Researcher: The target is 14-3-3-like protein 16R from Elaeis guineensis var. tenera: MAGAREKNMYMAKLAEKANRYDEMVEFMENVAAAAAAEGMELTLEERDLLLVAYRTIVNDRRKSRQIVSSTEQEESRGNEDYAADIRDLRAKIEDDLTSRCAGILRLLDASLIPSASAAHSKVFYNKMKGDFHRYLAELKTGSEREDAANSALAAYNSAQDIAMAELAWSHPIRLNLCVGFSVFYYRILDSPGQARTLARQALDGANAEHEASRRLMQRIRDNLASWTPDTEPDRSDDSDDSDDS

The starting nanobody, numbered sequentially along its chain, is: QVQLQESGGGLVQPGGSLRLSCAASGRIFSLFVMGWFRQAPGKGREFVASINWGNGKTDYTDSVKGRFTISRDNAKNTMYLQMNNLKPEDTATYYCARGVPGSSRLTLEEADHWGQGTQVTVSS

Predicted complex (target, then binder):
């Protein structure tokens, strides 16, 4: 008979096929808890499914927040009939986002990062940590935004140090790190020179050996193009996600 | 986009004082180093002073130590350079700059934002 960990993996895959990503997160959290209780790290498949689950639910809420925030800005410009209700809805979405990001960040800090043994797993998890702190920085202001930005930078630097020592530029996990880290420089730190420098280093150093690497290199080229001063500068919604699944 | 705007330049006699200001259009995070460079006519841009926005640690080029003091006001997103006992060799265009994120020092090569500059002229 399948154990609890194997059953939760089966149900997570089913939840993914059924587009039940909130339940998929629950199943994958059970997988992670079981691995931690046994002193084991996640398998590569388990790691990838955990990311898919959390990225999907968080990105859905990030899109919802963008729509509500845009509507709130339009309402404040001239008509305040619904201003309080719109602000309340944005706050509710932001609380949900904060809770979801905090959940995966606790899991990364408590078990996933400490248990990772392979260099590519350490890069993968530290890049995840950078990404979810970046999402917190998107919705926070003042000192909370600074704290999230500092945490994201530290995590991305940790991933980058390991990737530089252990992974080729063409490695999809290293290219994925470049996508997230360069977007962080551009959108959160307002450091377009650093963003472009990292993007160009990746493109100069990598080759298109794998389809995943080729897709990620094209993502990096597209981002770099959107950061050109004489194009439409509000392409801030260019992809910051991996799609090497 | 962060924009940096210098002010406070002008004409002053040797031995005089000036205070330069650099106002940032947005919040300067604690992970940045901010500072001043200067460029005399016909010369390259050179480092003058820097301040770590997080811990307040300062650094100065040797020729200004004891005469110039860099400081910051976090609430106003503003950096200052108090210049005392000015000399003709301090005549230059002064630029404020923000360093790359996470760096402990400010170098010409790694500054990622610049102001437009303010002229300081020290003459009898």
């Amino acid at each position: 008979m399948a154990g609890a960990r194997e059953k939760n993996m089966y149900m997570a895959k089913l939840a993914e096929k059924a587009n039940r990503y909130d339940e998929m997160v629950e199943f994958m959290e059970n997988v992670a808890a079981a691995a931690a209780a046994e002193g084991m790290e996640l398998t590569l498949e388990e790691r990838d499914l955990l990311l898919v689950a959390y990225r999907t639910i968080v990105n859905d809420r990030r899109k919802s927040r963008q729509i509500v925030s845009s509507t709130e800005q339009e309402e404040s410009r001239g008509n305040e009939d619904y201003a309080a209700d719109i602000r309340d809805l944005r706050a509710k979405i932001e609380d949900d986002l904060t809770s979801r990001c905090a959940g995966i960040l606790r899991l990364l800090d408590a078990s996933l990062i400490p248990s990772a043994s392979a260099a590519h797993s350490k890069v993968f998890y530290n890049k995840m940590k950078g990404d979810f702190h970046r999402y917190l920085a998107e919705l926070k202001t003042g000192s909370e935004r600074e704290d999230a930005a500092n945490s994201a930078l530290a995590a991305y630097n940790s991933a980058q140090d390991i990737a530089m020592a252990e992974l080729a530029w063409s490695h999809p996990i290293r290219l994925n790190l470049c996508v997230g880290f360069s977007v962080f420089y551009y959108r959160i730190l307002d450091s377009p020179g650093q963003a472009r420098t990292l993007a160009r280093q990746a493109l100069d150093g990598a080759n298109a050996e794998h389809e995943a690497s080729r897709r990620l290199m094209q993502r990096i080229r597209d981002n770099l193009a959107s950061w050109t001063p004489d194009t439409e500068p509000d392409r801030s919604d260019d992809s910051d996600d991996s799609d090497d699944s | 986009q962060v924009q940096l705007q210098e002010s406070g330049g002008g004409l002053v006699q040797p031995g005089g004082s000036l205070r330069l200001s650099c106002a940032a259009s947005g919040r300067i995070f604690s992970l940045f180093v901010m500072g001043w460079f200067r460029q005399a006519p016909g010369k390259g841009r050179e480092f003058v002073a820097s301040i770590n926005w997080g811990n307040g640690k300062t650094d100065y080029t040797d020729s200004v130590k004891g005469r110039f003091t860099i400081s910051r006001d976090n609430a106003k997103n503003t950096m200052y350079l108090q210049m005392n006992n000015l000399k003709p060799e301090d005549t230059a265009t002064y630029y404020c700059a923000r360093g790359v994120p996470g760096s402990s020092r400010l170098t010409l090569e790694e500054a990622d934002h610049w102001g437009q500059g303010t002229q300081v002229t020290v003459s009898s």

Modeller: Every structure and binding outcome here comes from prediction, not measurement.

Researcher: Does predicted binding rise after R27N/L31V?

Modeller: No, it falls. In the binder's CDR1, Arg27 forms a salt bridge with target Glu146, while Leu31 rests against target Asn150, Leu153 and Leu189. Asparagine lacks the charge and valine has less reach, so either could matter. The variant has no reliable pose, and the parent sequence stays.

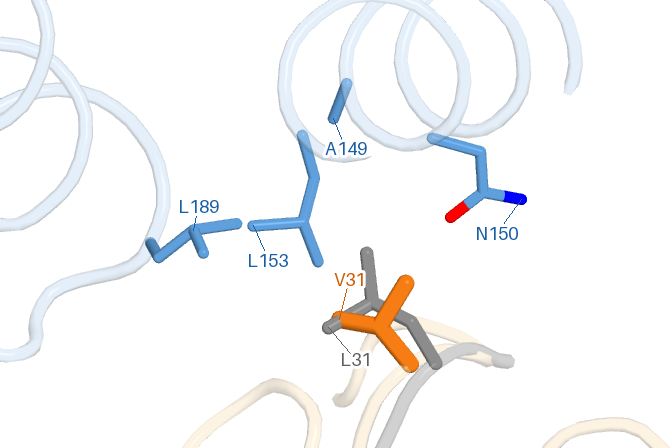
L31V near target Asn150, Leu153 and Leu189, with the old side chain gray, the new one orange and target residues blue. Each close-up shows one of several predicted models, with close polar atoms joined by dashes; a bond that most other predictions lack is treated as absent in the text.

Researcher: Is I28L/F29Y/V100T an improvement or a regression?

Modeller: A predicted regression, so we drop it. Binder Ile28 only grazes target Glu146, but Phe29 lies against target Arg145, Glu146, Ala149 and Leu189, and CDR3's Val100 meets target Gln194. Tyrosine and threonine add hydroxyls that may be costly to bury, though no dependable pose emerges to show this.

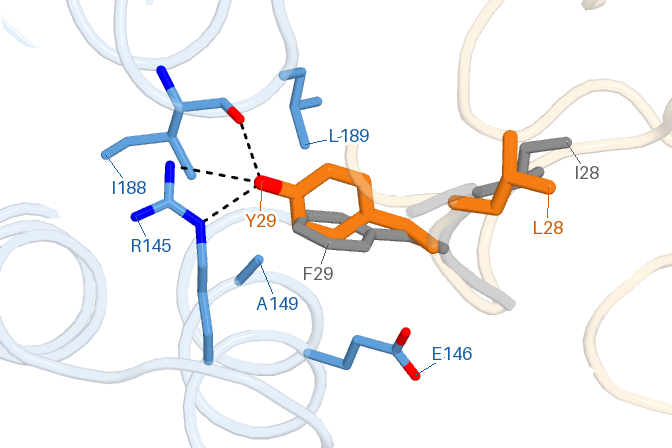
F29Y and I28L near target Arg145, Glu146, Ala149 and Leu189.

Researcher: Does F29R/S30K damage binding?

Modeller: It does; predicted binding suffers badly, and the parent stands. Binder Ser30 hydrogen-bonds to target Asn150 and, through its backbone, to Glu146. Positive charges might seem suited to that glutamate, but these displace a packed ring and a small polar group, close to the target's positive Arg145. The variant's placement is uncertain.

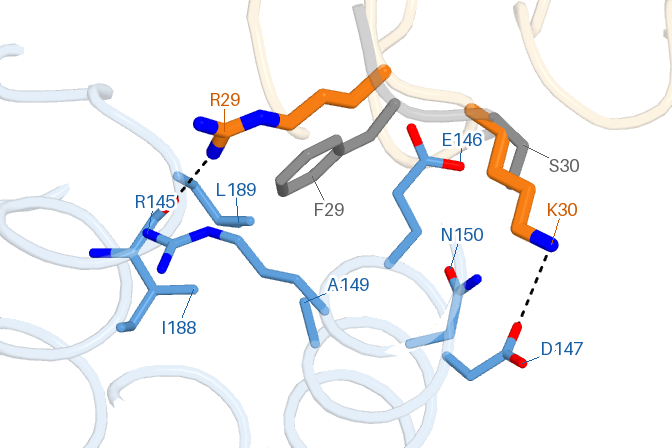
F29R/S30K near target Arg145, Glu146, Asp147 and Asn150.

Researcher: Does L31S/R98Y hurt binding?

Modeller: Yes, severely in the prediction, so neither is kept. Binder Arg98, in CDR3, hydrogen-bonds to target Ser191 and the backbone of Leu189 and Asp190. Tyrosine is unlikely to reproduce that network, and serine gives up Leu31's nonpolar bulk. Without a credible pose, I can't separate the two effects.

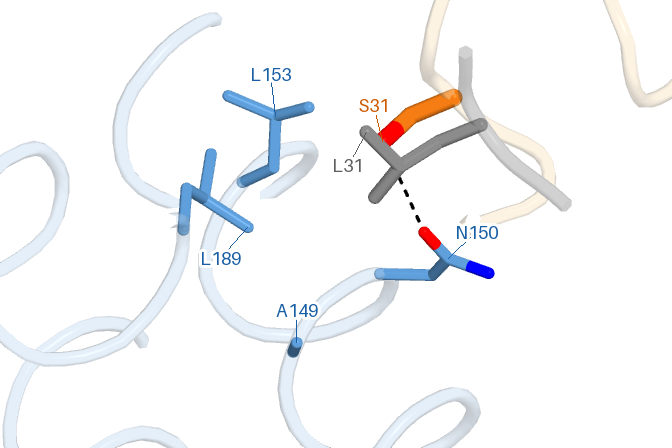
L31S near target Asn150, Leu153 and Leu189.

Researcher: Is binding expected to rise with R27T/F29L/S30L?

Modeller: No, it falls steeply, and the parent is unchanged. The binder loses Arg27's charge, Phe29's ring and Ser30's hydroxyl together. Added leucines apparently cannot compensate on this partly polar target helix, and the complex has no trustworthy arrangement.

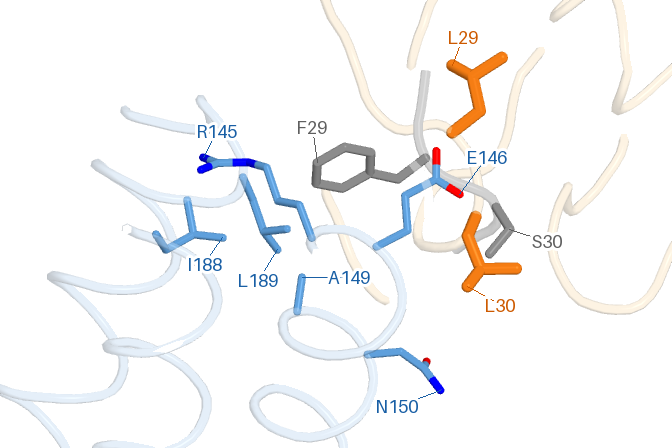
F29L and S30L near target Glu146, Ala149, Asn150 and Leu189.

Researcher: Is S30D/L31F/F32L a step forward or back?

Modeller: A predicted step back, also discarded. Binder Leu31 and Phe32 both contact target Leu189, and exchanging their shapes may spoil the fit. The binder's new Asp30 could also repel target Glu146. Both are inferences from the parent, since the variant's pose is unresolved.

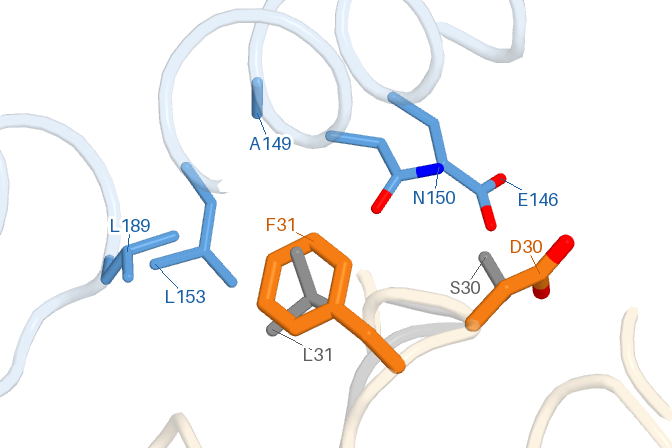
L31F and S30D near target Glu146, Asn150, Leu153 and Leu189.

Researcher: Does R27N alone damage binding?

Modeller: It doesn't; predicted binding improves, and this becomes the parent sequence. The binder gives up Arg27's contact with target Gly142 and its salt bridge to Glu146, while Asn27 merely brushes target Arg145. Binder Ile28 now lies against target Arg145, Glu146 and Ala149, so CDR1 may have settled into a better fit. This also points to L31V as the liability in R27N/L31V.

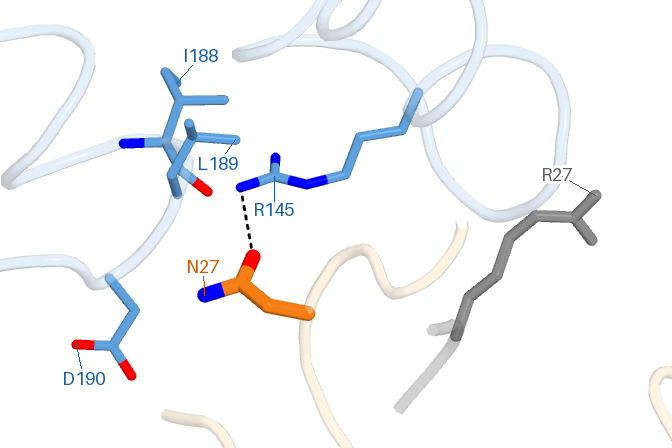
R27N near target Arg145, Ile188, Leu189 and Asp190, with the old binder laid onto the new pose.

Researcher: Does H113T hurt binding?

Modeller: Yes, predicted binding drops sharply, and we retain histidine. Binder His113, at the end of CDR3, hydrogen-bonds to the backbone of Asp190 in a target loop. Threonine is probably too short to do the same, and this one substitution leaves no convincing pose.

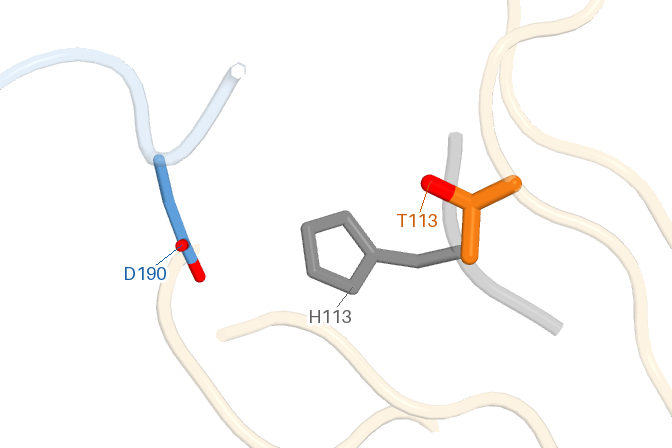
H113T beside target Asp190.

Researcher: Does binding rise after I28L/V100I/H113R?

Modeller: Yes, it is predicted to rise, and all three are carried forward. Binder Leu28 keeps isoleucine's contacts and adds target Ile188, while Ile100 meets target Gln194 as valine did. Binder Arg113 preserves the backbone hydrogen bond to target Asp190, adds a salt bridge to its side chain and leans on Pro192. A long, positive donor suits that acidic loop, though no substitution can take sole credit.

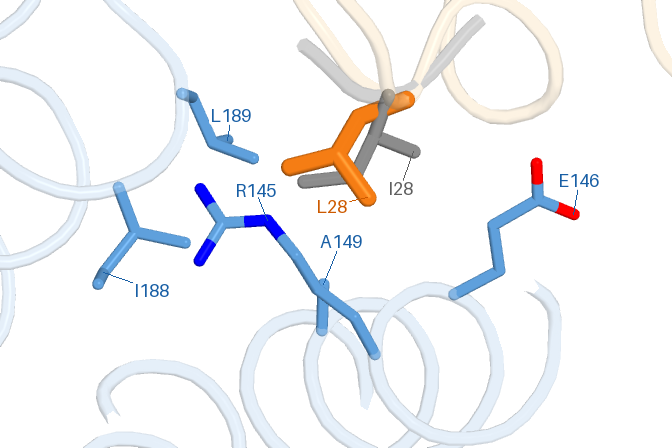
I28L near target Arg145, Glu146, Ala149 and Ile188.

Researcher: Is M34L an improvement or a regression?

Modeller: A regression in the prediction, so it is set aside. Neither residue at this CDR1 position touches the target consistently. Elsewhere, binder Leu31, Ile100 and Pro101 lose contact with target Leu189, Gln194 and Tyr185 respectively, while binder Phe32 gains target Leu189 and Asp112 gains Ser191. Altered packing inside the nanobody may shift its loops.

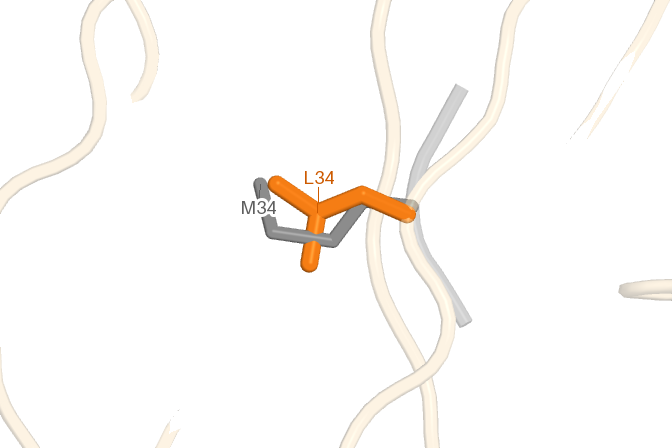
M34L, with no target residue close enough to be drawn.

Researcher: Does G102R/S104G damage binding?

Modeller: It doesn't; modelled binding improves, giving a new parent sequence. In CDR3, Gly102 hardly reaches target Leu153, whereas Arg102 hydrogen-bonds to target Asn157, lies along Gln160 and forms a salt bridge with Asp161. Binder position 104 makes no lasting contact either way. Among other shifts, binder Ile100 moves onto target Leu153 and Leu31 leaves target Leu189. The arginine's reach to an acidic helix face is a plausible explanation, though Gly104 may help the loop bend.

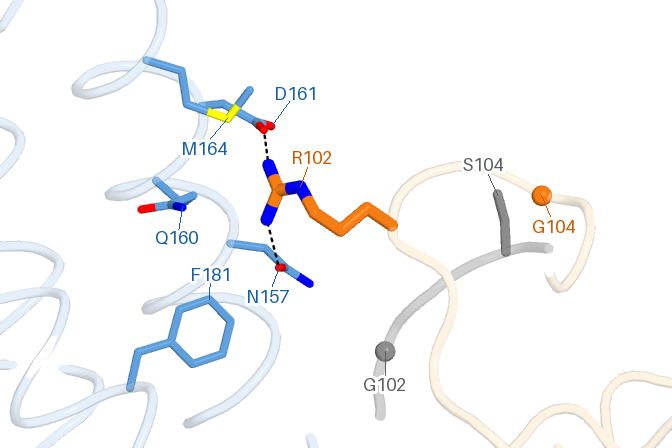
G102R/S104G near target Asn157, Gln160 and Asp161, with the old binder laid onto the new pose.

Researcher: Does M34L/G54A hurt binding?

Modeller: No, it is predicted to help, and both join the parent sequence. Neither binder position 34 nor CDR2's position 54 holds a steady target contact, before or after. Binder Arg98 even loses its bond to the target's Asp190 backbone, and Asp112 some packing against target Gly193 and Gln194, so contacts don't explain the gain. M34L alone fared worse earlier; Ala54 or the changed CDR3 could make the difference.

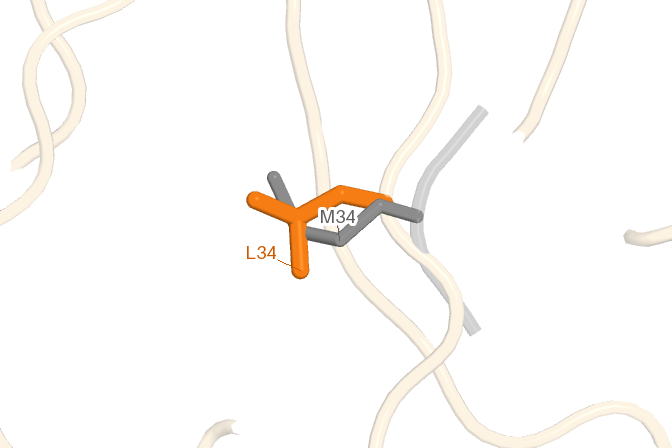
M34L, with no target residue within drawing range.

Researcher: Does predicted binding rise after N27D/F32Y/I100L?

Modeller: No, it falls a long way, and the parent stays. Binder Asp27 turns a glancing contact with target Arg145 into a salt bridge. Binder Tyr32 hydrogen-bonds to the backbone of target Leu189, where phenylalanine packed, and Leu100 leaves target Leu153 for Tyr185 and Leu189. Binder Arg98 and Asp112 gain bonds to the target loop, but Asp112 loses those to the backbone of Gly193 and Gln194. The new polar contacts apparently don't repay what is disturbed.

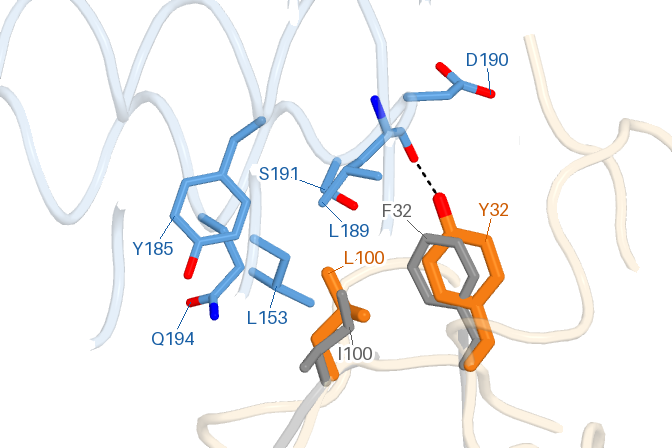
I100L and F32Y near target Leu153, Tyr185 and Leu189.

Researcher: Is L28K/F32Y/E110G an improvement or a regression?

Modeller: A large predicted regression, and none is retained. Lysine puts a charge where binder Leu28 nestles against target Ala149, Ile188 and the positive Arg145. Tyrosine again adds a hydroxyl to the ring contacting target Leu189, while CDR3's Glu110 has only a faint contact with target Gln194 to lose. No firm pose shows which matters most.

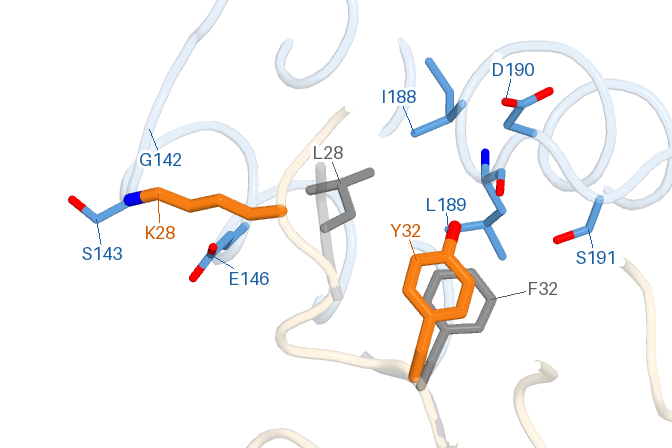
L28K and F32Y near target Glu146, Ile188 and Leu189, with the variant laid onto the earlier design's pose.

Researcher: Does R102P damage binding?

Modeller: It does; computed binding suffers greatly, so arginine stays. Binder Pro102 has no stable target contact, forfeiting the hydrogen bond to target Asn157 and the salt bridge to Asp161. Binder Asp112 also loses its bonds to target Gly193 and Gln194, although Arg98 and Ile100 gain contacts. This supports a central role for Arg102, though proline's rigidity may also distort CDR3.

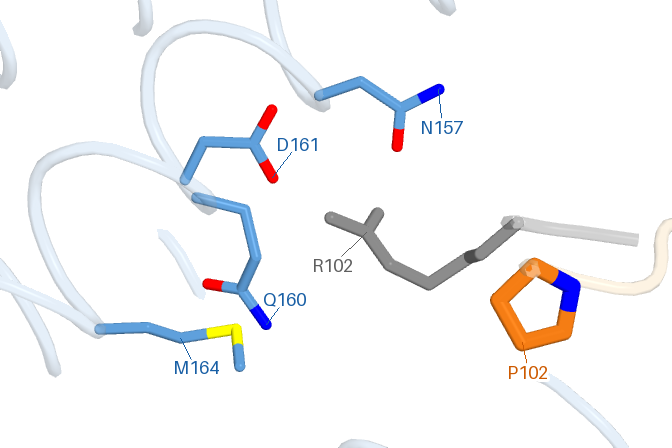
R102P near target Asn157, Gln160 and Asp161.

Researcher: Does R102L/D112H hurt binding?

Modeller: Yes, heavily in the prediction, and the parent is kept. Leucine cannot supply binder Arg102's polar interactions. Binder Asp112 sits against target Ser191 and Pro192 and hydrogen-bonds to the backbone of Gly193 and Gln194, where a bulkier histidine is probably a poorer acceptor. The variant cannot be placed reliably, so either may be responsible.

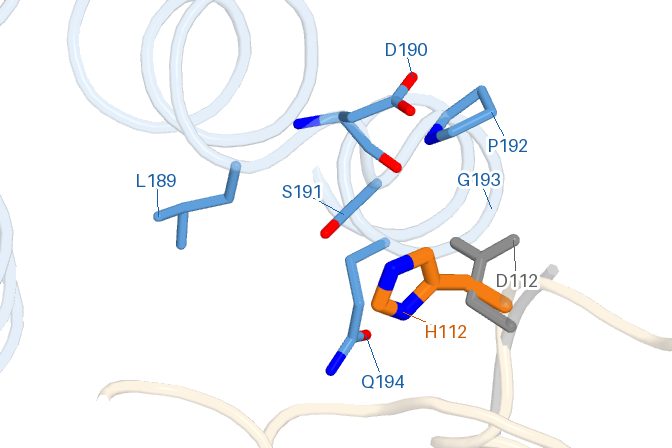
D112H near target Ser191, Pro192, Gly193 and Gln194.

Researcher: Which design is best overall?

Modeller: The one carrying R27N/I28L/M34L/G54A/V100I/G102R/S104G/H113R. It has a confidently modelled interface and is predicted to bind far better than the start: QVQLQESGGGLVQPGGSLRLSCAASGNLFSLFVLGWFRQAPGKGREFVASINWANGKTDYTDSVKGRFTISRDNAKNTMYLQMNNLKPEDTATYYCARGIPRSGRLTLEEADRWGQGTQVTVSS

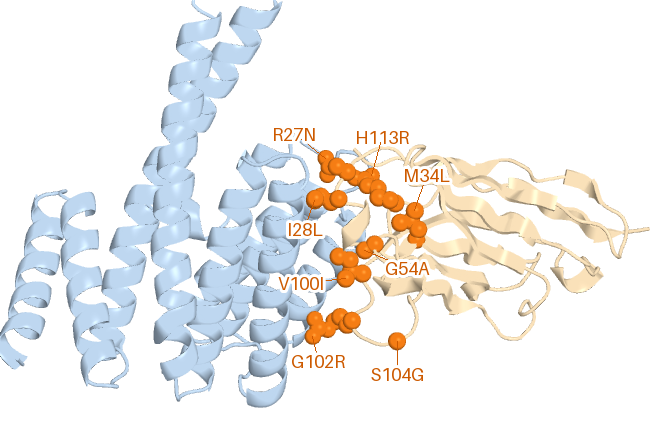
The whole final complex, with the target pale blue, the binder pale orange and side chains that differ from the start as orange spheres.

Researcher: What does this target want from a binder?

Modeller: The predictions favor a nonpolar center with well-placed polar groups around it. On the target helices, binder Leu28 covers the patch around Ala149 and Ile188, Leu31 meets Ala149 and Asn150, Phe32 meets Leu189, and Ile100 meets Leu153. Binder position 102 favors a long, positive side chain reaching target Asn157 and Asp161.

Around the target's Asp190 loop, they favor arginine at binder position 113 for both charge and hydrogen bonding, a small acceptor such as aspartate at 112, and backbone hydrogen bonds to the target from binder Arg98 and Val2.

They disfavor threonine at binder position 113, proline at 102 and, on evidence from combined substitutions, shrinking Leu31 or making positions 28 and 32 more polar. At binder position 27, neutral asparagine is preferred to the starting arginine despite the lost salt bridge, so a charged contact is worth keeping only when it suits the fit of the whole interface.